The target was the beta subunit of an aromatic-ring-hydroxylating dioxygenase from unclassified Betaproteobacteria.

Target sequence: MTGRNRAAVAYVGQTGEPMPVTEKTILAAELRLEVQEFYFRYAECLDGGRLQQWPEFFVDACTYRVATRRNLRMGPDDDLVSLSTKTSLRDRIAAIGQSEDYEPHVQRHIVSNFRIQAASDEELRVQANFQILRTFPERRTEYFVSGCYDDRIAISGKRLNFREKLCVLDSDVPPESLVYPI

Starting minibinder: GKEEKKEIRKMVKELERRIKKGDFSKKKGKEFLQLFLRSVLGVLKLTKDPKEKKFAKKALSIILKNNRMTPKSKPKILKATKEFIRMAKKFLKR

Predicted starting complex, target first:
């Protein structure tokens, strides 16, 4: 599919009859599977502790934000985390690896219910639900956070990369610490 | 290297300039924290001195725990930045 990613939109033929499974229908299903795989790879990356790879899910001119629902009305200056550019993401990951606050733990992302809200040749807007469980050494698995991703995903050839990633937490009470990317 | 130290000098001077100017609102606060983080990482990459490493890692902890310049976090961040600048200047003279 060159030039356009509107294949996710089904259409009806001139006679009004339902269209059979066609190349466009197959391509729409393929786009949805690619978006699903992108989120699964993202979650697998973080859950596997491959933090050095996390910034590579983004384009160079990107944003990564974590906010509560209450704080969304106040704009990005009131976000719990707000990073601009891939370089900023890399710097944060380097800092995590070097800081005395780096404590190994396992994250477990559950990403579900994604919806492609808008699509063009260059960008997708996707919303998805997430939950994250967390396990520290010698401790029981505990709930950490849940919320919704509201993401703008750049399309370049066959590659998907976040242009903007907004993680909206369900609770207005921020977690004590948001060091790792979510 | 010499080029890396040059870059750290530029960042340290810019940190000093922003502290003197005193404006950390909104975008400028975020830019300051990113500059501070990058400066600390620059020193960590180059230093062989265990005391400098320990000091720099403590600064990283403060930055990672305080994602914004707020009235509560600002004094802690500025104190850490001023202490880092003093250490960084000694590092740069060697």
């Amino acid at each position: 599919m060159t030039g356009r990613n509107r294949a996710a939109v089904a259409y009806v033929g001139q006679t009004g009859e339902p269209m059979p499974v066609t190349e466009k229908t197959i391509l729409a299903a393929e786009l949805r599977l690619e978006v699903q795989e992108f989120y699964f790879r993202y979650a697998e990356c973080l859950d596997g502790g491959r933090l050095q790879q996390w910034p590579e899910f983004f384009v160079d001119a990107c944003t990564y934000r974590v906010a509560t629902r209450r704080n969304l009305r106040m704009g990005p200056d009131d976000d719990l985390v707000s990073l601009s550019t891939k370089t900023s993401l890399r710097d944060r990951i380097a800092a995590i690896g070097q800081s005395e606050d780096y404590e190994p733990h396992v994250q477990r992302h559950i990403v579900s219910n994604f919806r492609i809200q808008a699509a063009s040749d260059e960008e997708l807007r996707v919303q998805a639900n997430f939950q994250i469980l967390r396990t520290f050494p010698e401790r029981r698995t505990e709930y950490f956070v849940s919320g919704c991703y509201d993401d703008r995903i750049a399309i370049s050839g066959k590659r998907l990369n976040f242009r903007e990633k907004l993680c909206v937490l369900d609770s207005d009470v921020p977690p004590e610490s948001l060091v790792y990317p979510i | 290297g010499k080029e890396e130290k040059k870059e750290i000098r530029k960042m340290v001077k810019e940190l000093e300039r922003r502290i003197k100017k005193g404006d950390f609102s909104k975008k400028k606060g975020k830019e300051f924290l990113q500059l501070f983080l990058r400066s600390v990482l620059g020193v960590l990459k180059l230093t062989k001195d265990p005391k400098e490493k320990k000091f720099a890692k403590k600064a990283l902890s403060i930055i990672l725990k305080n994602n914004r310049m707020t009235p509560k976090s600002k004094p802690k961040i500025l104190k850490a930045t001023k202490e880092f600048i003093r250490m960084a200047k000694k590092f740069l003279k060697r």

All structures and binding changes here were computational predictions, and none was confirmed by measurement.

With binder substitutions leucine 37 to valine, leucine 41 to valine, leucine 60 to histidine and lysine 65 to alanine, binding was predicted to be much poorer than at the start. Originally, Leu37 and Leu41 in helix 2 rested against the target's Asp91, while in helix 3, Leu60 covered target Ala95 and Gln98 and Lys65 formed a salt bridge with target Asp101. The variant could not be placed reliably on the target, leaving no new contacts to interpret. The starting design remained the current lead.

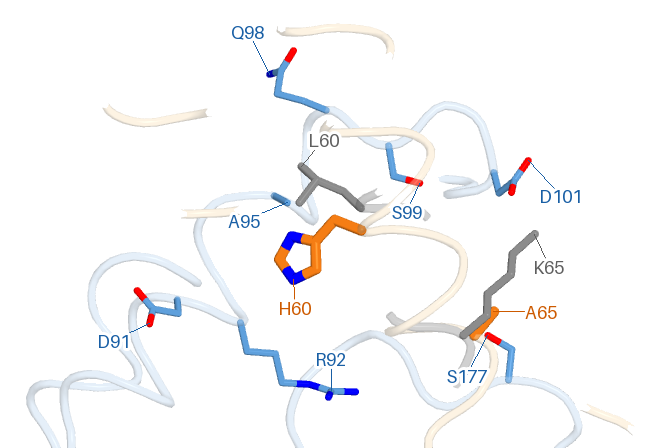
Leucine 60 to histidine and lysine 65 to alanine, with old side chains gray, new ones orange, and target residues including Ala95 and Asp101 blue. Dashes in these pictures mark polar contacts in a single prediction; the text counts only contacts that most of the models share.

For lysine 57 to arginine, asparagine 67 to threonine, arginine 68 to glutamine and alanine 80 to leucine, the predicted call was better. In helix 3, Arg57 turned simple contact with target Gln98 into hydrogen bonds and added a backbone bond to target Glu100. In the following loop, Thr67 traded bonds to the target's Leu80 and Arg92 for one to its Ser82 backbone, and Gln68 gave up a salt bridge to target Asp78 but gained the Asp79 backbone. Position 80, in helix 4, made no lasting contact either way. The backbone bonds plausibly helped, though no substitution was isolated. All four carried forward in the current lead.

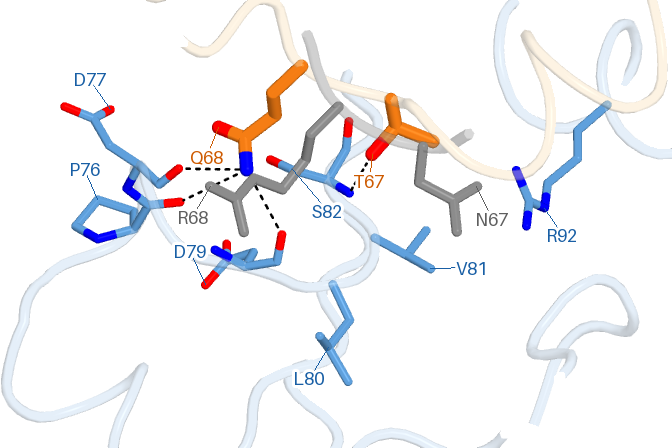
Asparagine 67 to threonine and arginine 68 to glutamine, beside target Asp77, Asp79 and Ser82.

Combining glutamine 34 to leucine, leucine 41 to phenylalanine, arginine 57 to lysine and leucine 60 to arginine sharply reduced predicted affinity. In the current lead, Gln34 in helix 2 hydrogen-bonded to target Asp91, and both leucines touched target Ala95. Extra bulk or charge may have fitted poorly there, but no dependable pose emerged to show it.

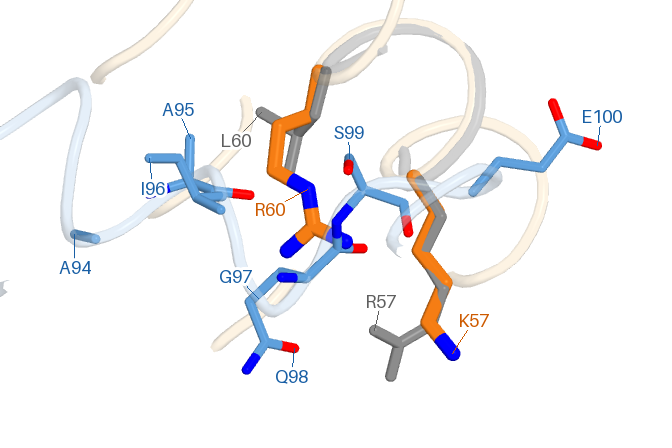
Leucine 60 to arginine and arginine 57 to lysine, overlaid on the earlier pose near target Ala95, Gln98 and Glu100.

Serine 61 to asparagine with lysine 65 to leucine seemed to hurt modelled binding. In helix 3, Asn61 still hydrogen-bonded to target Asp101 but lacked serine's bonds to the target backbone. Leu65 lost the Asp101 salt bridge and only grazed the surface, a seemingly poor trade beside an acidic loop.

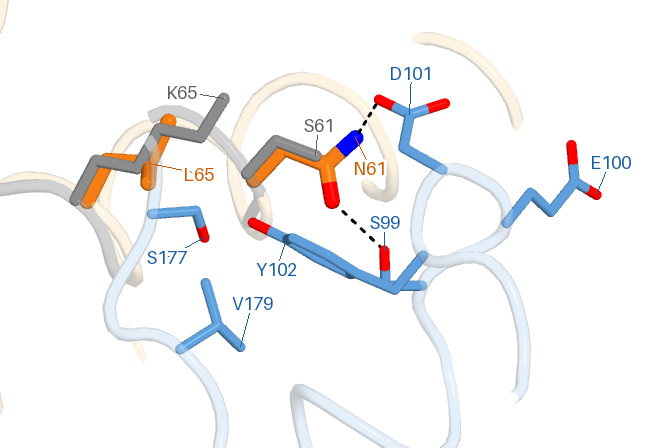
Serine 61 to asparagine and lysine 65 to leucine, near target Ser99, Asp101 and Val179.

With arginine 57 to lysine and leucine 60 to glutamine, binding was expected to be poorer than the current lead's. Lys57 only brushed target Gln98 and Glu100, where arginine had made hydrogen bonds. Gln60 kept contact with target Ala95 but lost Gln98 and Ser99, suggesting that a polar amide covered this patch less well.

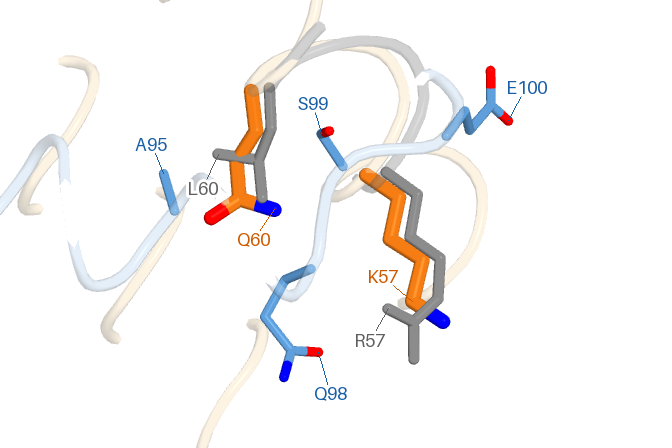
Arginine 57 to lysine and leucine 60 to glutamine, facing target Ala95, Gln98 and Glu100.

For leucine 44 to asparagine, arginine 57 to threonine, leucine 60 to valine and leucine 64 to methionine, the computed call was about the same. Asn44 in helix 2 replaced packing against target Gln98 with a hydrogen bond. Thr57 lost arginine's hydrogen bonds, while Val60 and Met64 kept most of their packing but let go of target Ala95 and Ile96, respectively. Gains and losses may have cancelled, and the current lead stayed.

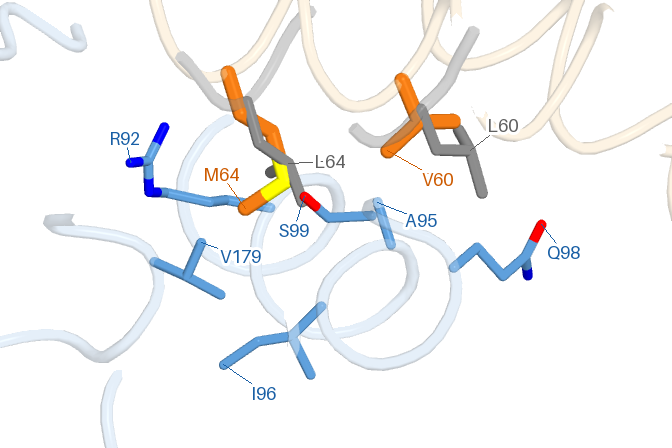
Leucine 64 to methionine and leucine 60 to valine, near target Arg92, Ala95 and Gln98.

Together, leucine 37 to serine, arginine 57 to asparagine, leucine 60 to valine and glutamine 68 to asparagine greatly lowered predicted affinity. Ser37 lost leucine's contact with target Asp91 and Ala95, and Asn68 no longer bonded to the target backbone at Asp77 and Asp79. Asn57 and Val60 kept most contacts, so the shortening at 37 and 68 was the likelier cause.

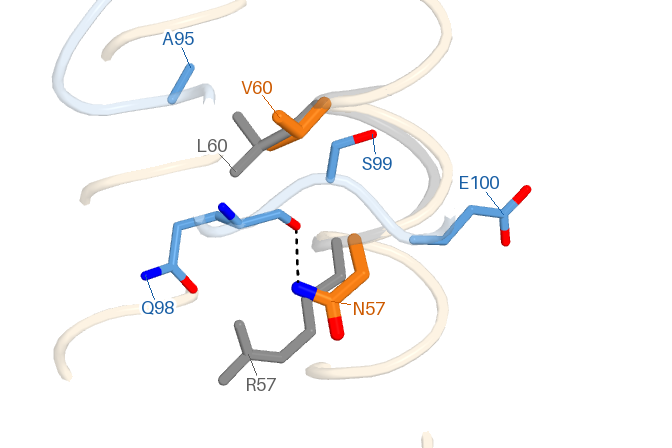
Arginine 57 to asparagine and leucine 60 to valine, beside target Ala95, Gln98 and Glu100.

Leucine 37 to methionine, arginine 38 to lysine, lysine 65 to glycine and threonine 67 to phenylalanine seemed to hurt computed binding badly. Met37 still lay against the target helix, but its neighbour Lys38 lost the salt bridge to target Asp91, and Gly65 lost the one to target Asp101. Phe67 left the target's Ser82 backbone for its Leu178. The new hydrophobic contact apparently could not repay those polar losses.

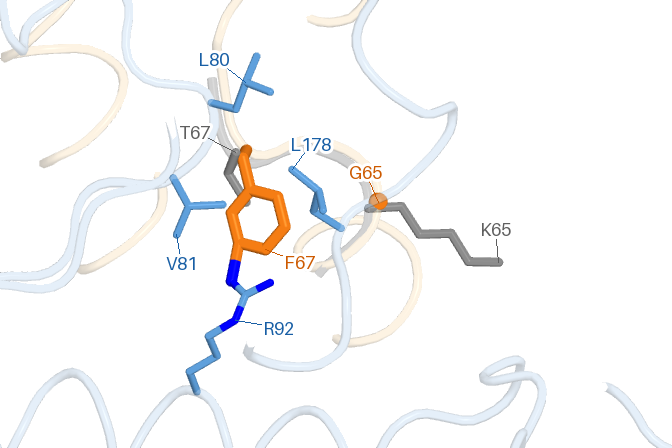
Threonine 67 to phenylalanine and lysine 65 to glycine near target Val81 and Leu178, with the old binder overlaid on the new pose.

With leucine 64 to phenylalanine and lysine 65 to tyrosine, binding was predicted to be poorer. Phe64 touched the same target residues as leucine: Arg92, Ala95, Ile96 and Val179. Tyr65 replaced the salt bridge to target Asp101 with glancing contacts, making the missing charge the more obvious suspect.

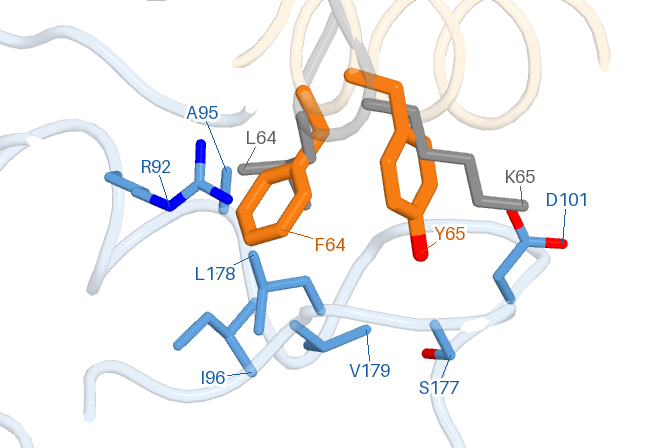
Leucine 64 to phenylalanine and lysine 65 to tyrosine, near target Ile96, Asp101 and Val179.

For leucine 41 to asparagine, arginine 57 to tyrosine, threonine 67 to histidine and glutamine 68 to lysine, the predicted call was far worse. In the current lead, Leu41 covered target Ala94 and Ala95, and the other three all hydrogen-bonded to the target backbone. The variant's placement was too uncertain to reveal which substitution mattered.

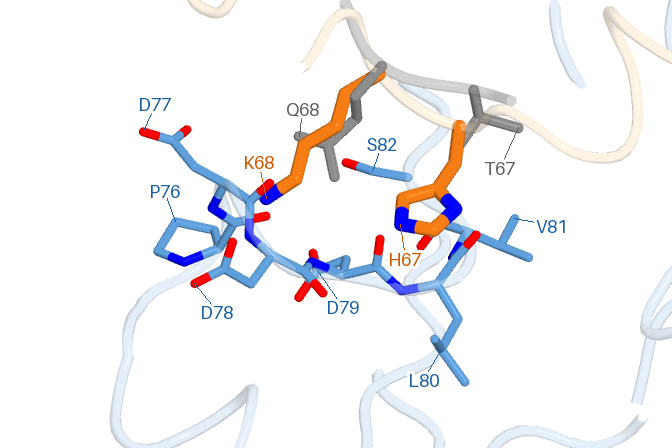
Threonine 67 to histidine and glutamine 68 to lysine, overlaid on the earlier pose beside target Pro76 through Ser82.

Pairing leucine 37 to lysine with lysine 65 to tyrosine strongly reduced modelled affinity. Lys37 bonded to the target's Ser88 backbone and still touched its Asp91, but formed no salt bridge and lost target Ala95. Tyr65 exchanged the target's Asp101 for its Ser177 and Val179. A nearby acid was apparently not enough to make lysine a good replacement for leucine, though Tyr65 may have shared the blame.

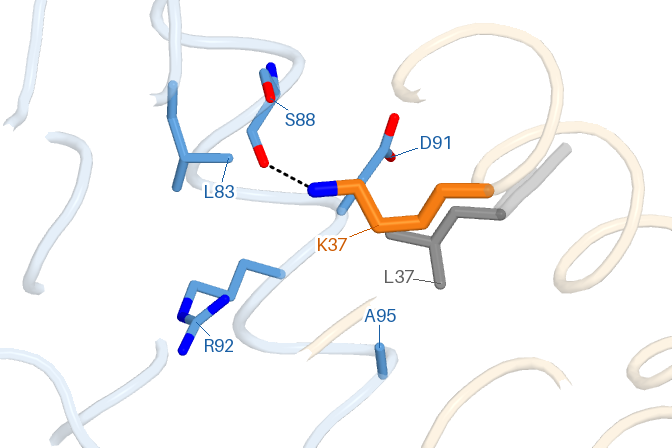
Leucine 37 to lysine, among target Ser88, Asp91 and Ala95.

Leucine 64 to alanine with threonine 67 to valine seemed to hurt predicted binding severely. Ala64 kept its backbone bond to target Arg92 but lost all of leucine's packing. Val67, shaped like threonine but lacking the hydroxyl, lost the bond to target Ser82. Either loss could have contributed.

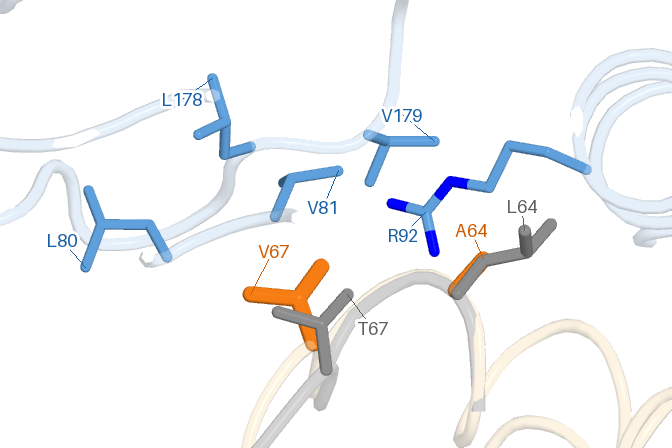
Threonine 67 to valine and leucine 64 to alanine near target Val81, Arg92 and Val179, with the old binder overlaid on the new pose.

With glutamine 34 to glutamate, leucine 37 to methionine, arginine 57 to lysine and glutamine 68 to serine, binding was expected to be much poorer. Met37 preserved leucine's contacts, but Glu34 lost the bond to target Asp91, possibly through repulsion between acids. Lys57 no longer bonded to target Gln98, and Ser68 appeared too short to reach the target backbone.

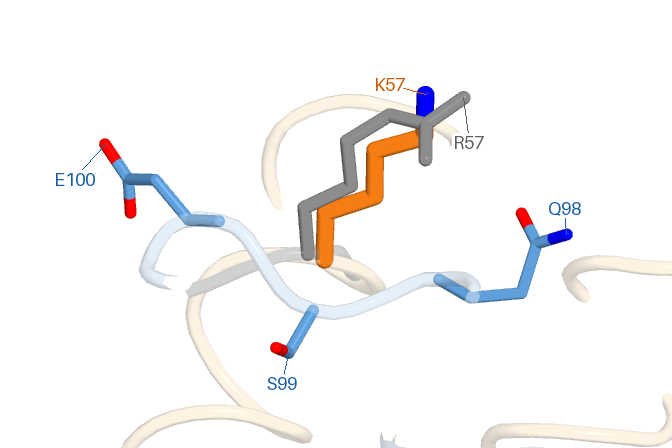
Arginine 57 to lysine, beside target Gln98, Ser99 and Glu100.

For lysine 30 to leucine and serine 61 to threonine, the computed call was far worse. Lys30 in helix 2 had hydrogen-bonded to Ser82 and Ser84 on the target strand, which a leucine side chain cannot do. Thr61 kept the bond to target Glu100 but lost those to Asp101, so two separate polar anchors probably weakened at once.

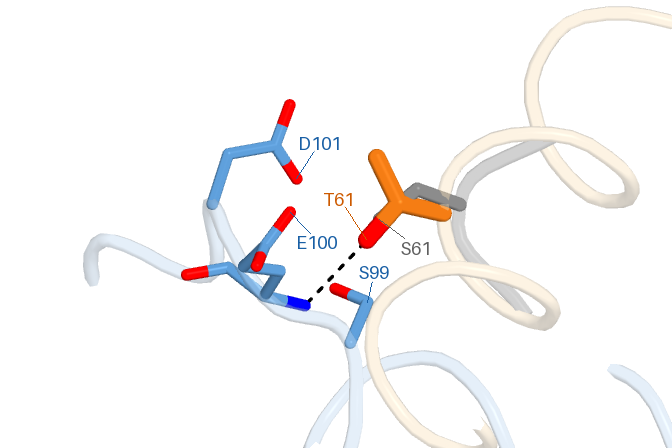
Serine 61 to threonine, beside target Ser99, Glu100 and Asp101.

Arginine 38 to lysine with glutamine 68 to glycine reduced predicted affinity. Lys38 again failed to keep the salt bridge to target Asp91, suggesting that arginine's reach and shape mattered beyond its charge. Gly68 had no side chain to hold the target's Asp77 and Asp79 backbone.

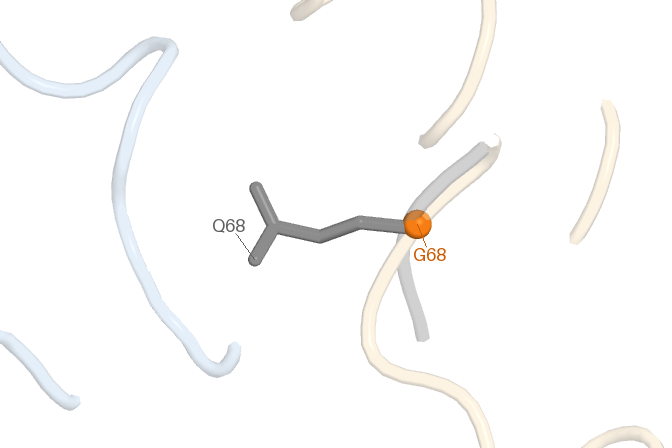
Glutamine 68 to glycine, with the old binder overlaid on the new pose and no target residue close enough to draw.

Leucine 44 to asparagine with leucine 60 to tyrosine seemed to help modelled binding. Asn44 again turned packing against target Gln98 into a hydrogen bond, and Tyr60 covered target Ala95, Gln98 and Ser99 as leucine had, perhaps more fully with its broad ring. Contacts also shifted elsewhere, including binder Lys26 returning to target Asp77. Neither substitution was tested alone, and both were kept.

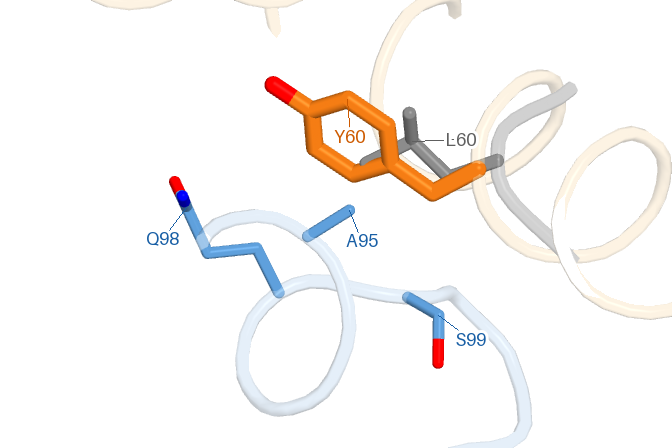
Leucine 60 to tyrosine, against target Ala95, Gln98 and Ser99.

That variant was the best overall, with a confidently modelled interface and far better predicted binding than the start. It carried Asn44, Arg57, Tyr60, Thr67, Gln68 and Leu80.

Final sequence: GKEEKKEIRKMVKELERRIKKGDFSKKKGKEFLQLFLRSVLGVNKLTKDPKEKKFARKAYSIILKNTQMTPKSKPKILKLTKEFIRMAKKFLKR

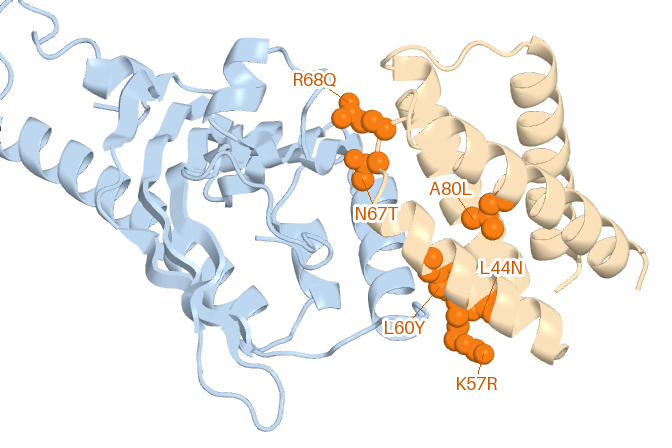
The final complex, with the target pale blue, the binder pale orange and side chains changed from the start as orange spheres.

The predictions favored a binder that covered the target helix around Ala95 with leucines at 37, 41 and 64 and a largely nonpolar side chain at 60, best seen with Tyr60 alongside Asn44 bonding to target Gln98. Around that centre, they favored Lys26, Arg38 and Lys65 opposite the target's Asp77, Asp91 and Asp101, respectively. Hydrogen bonds completed the interface: Lys30, Gln34 and Thr67 to the target strand, Gln68 to the loop before it, and Arg57 and Ser61 to target Glu100 and Asp101.

Because substitutions came in groups, the cautions for single positions remained inferences. The predictions disfavored removing the positive charge at binder positions 30 or 65, replacing arginine with lysine at 38 or 57, and shortening 68. They also went against polar residues at 37, larger ones at 61, alanine at 64 and giving up the hydroxyl at 67.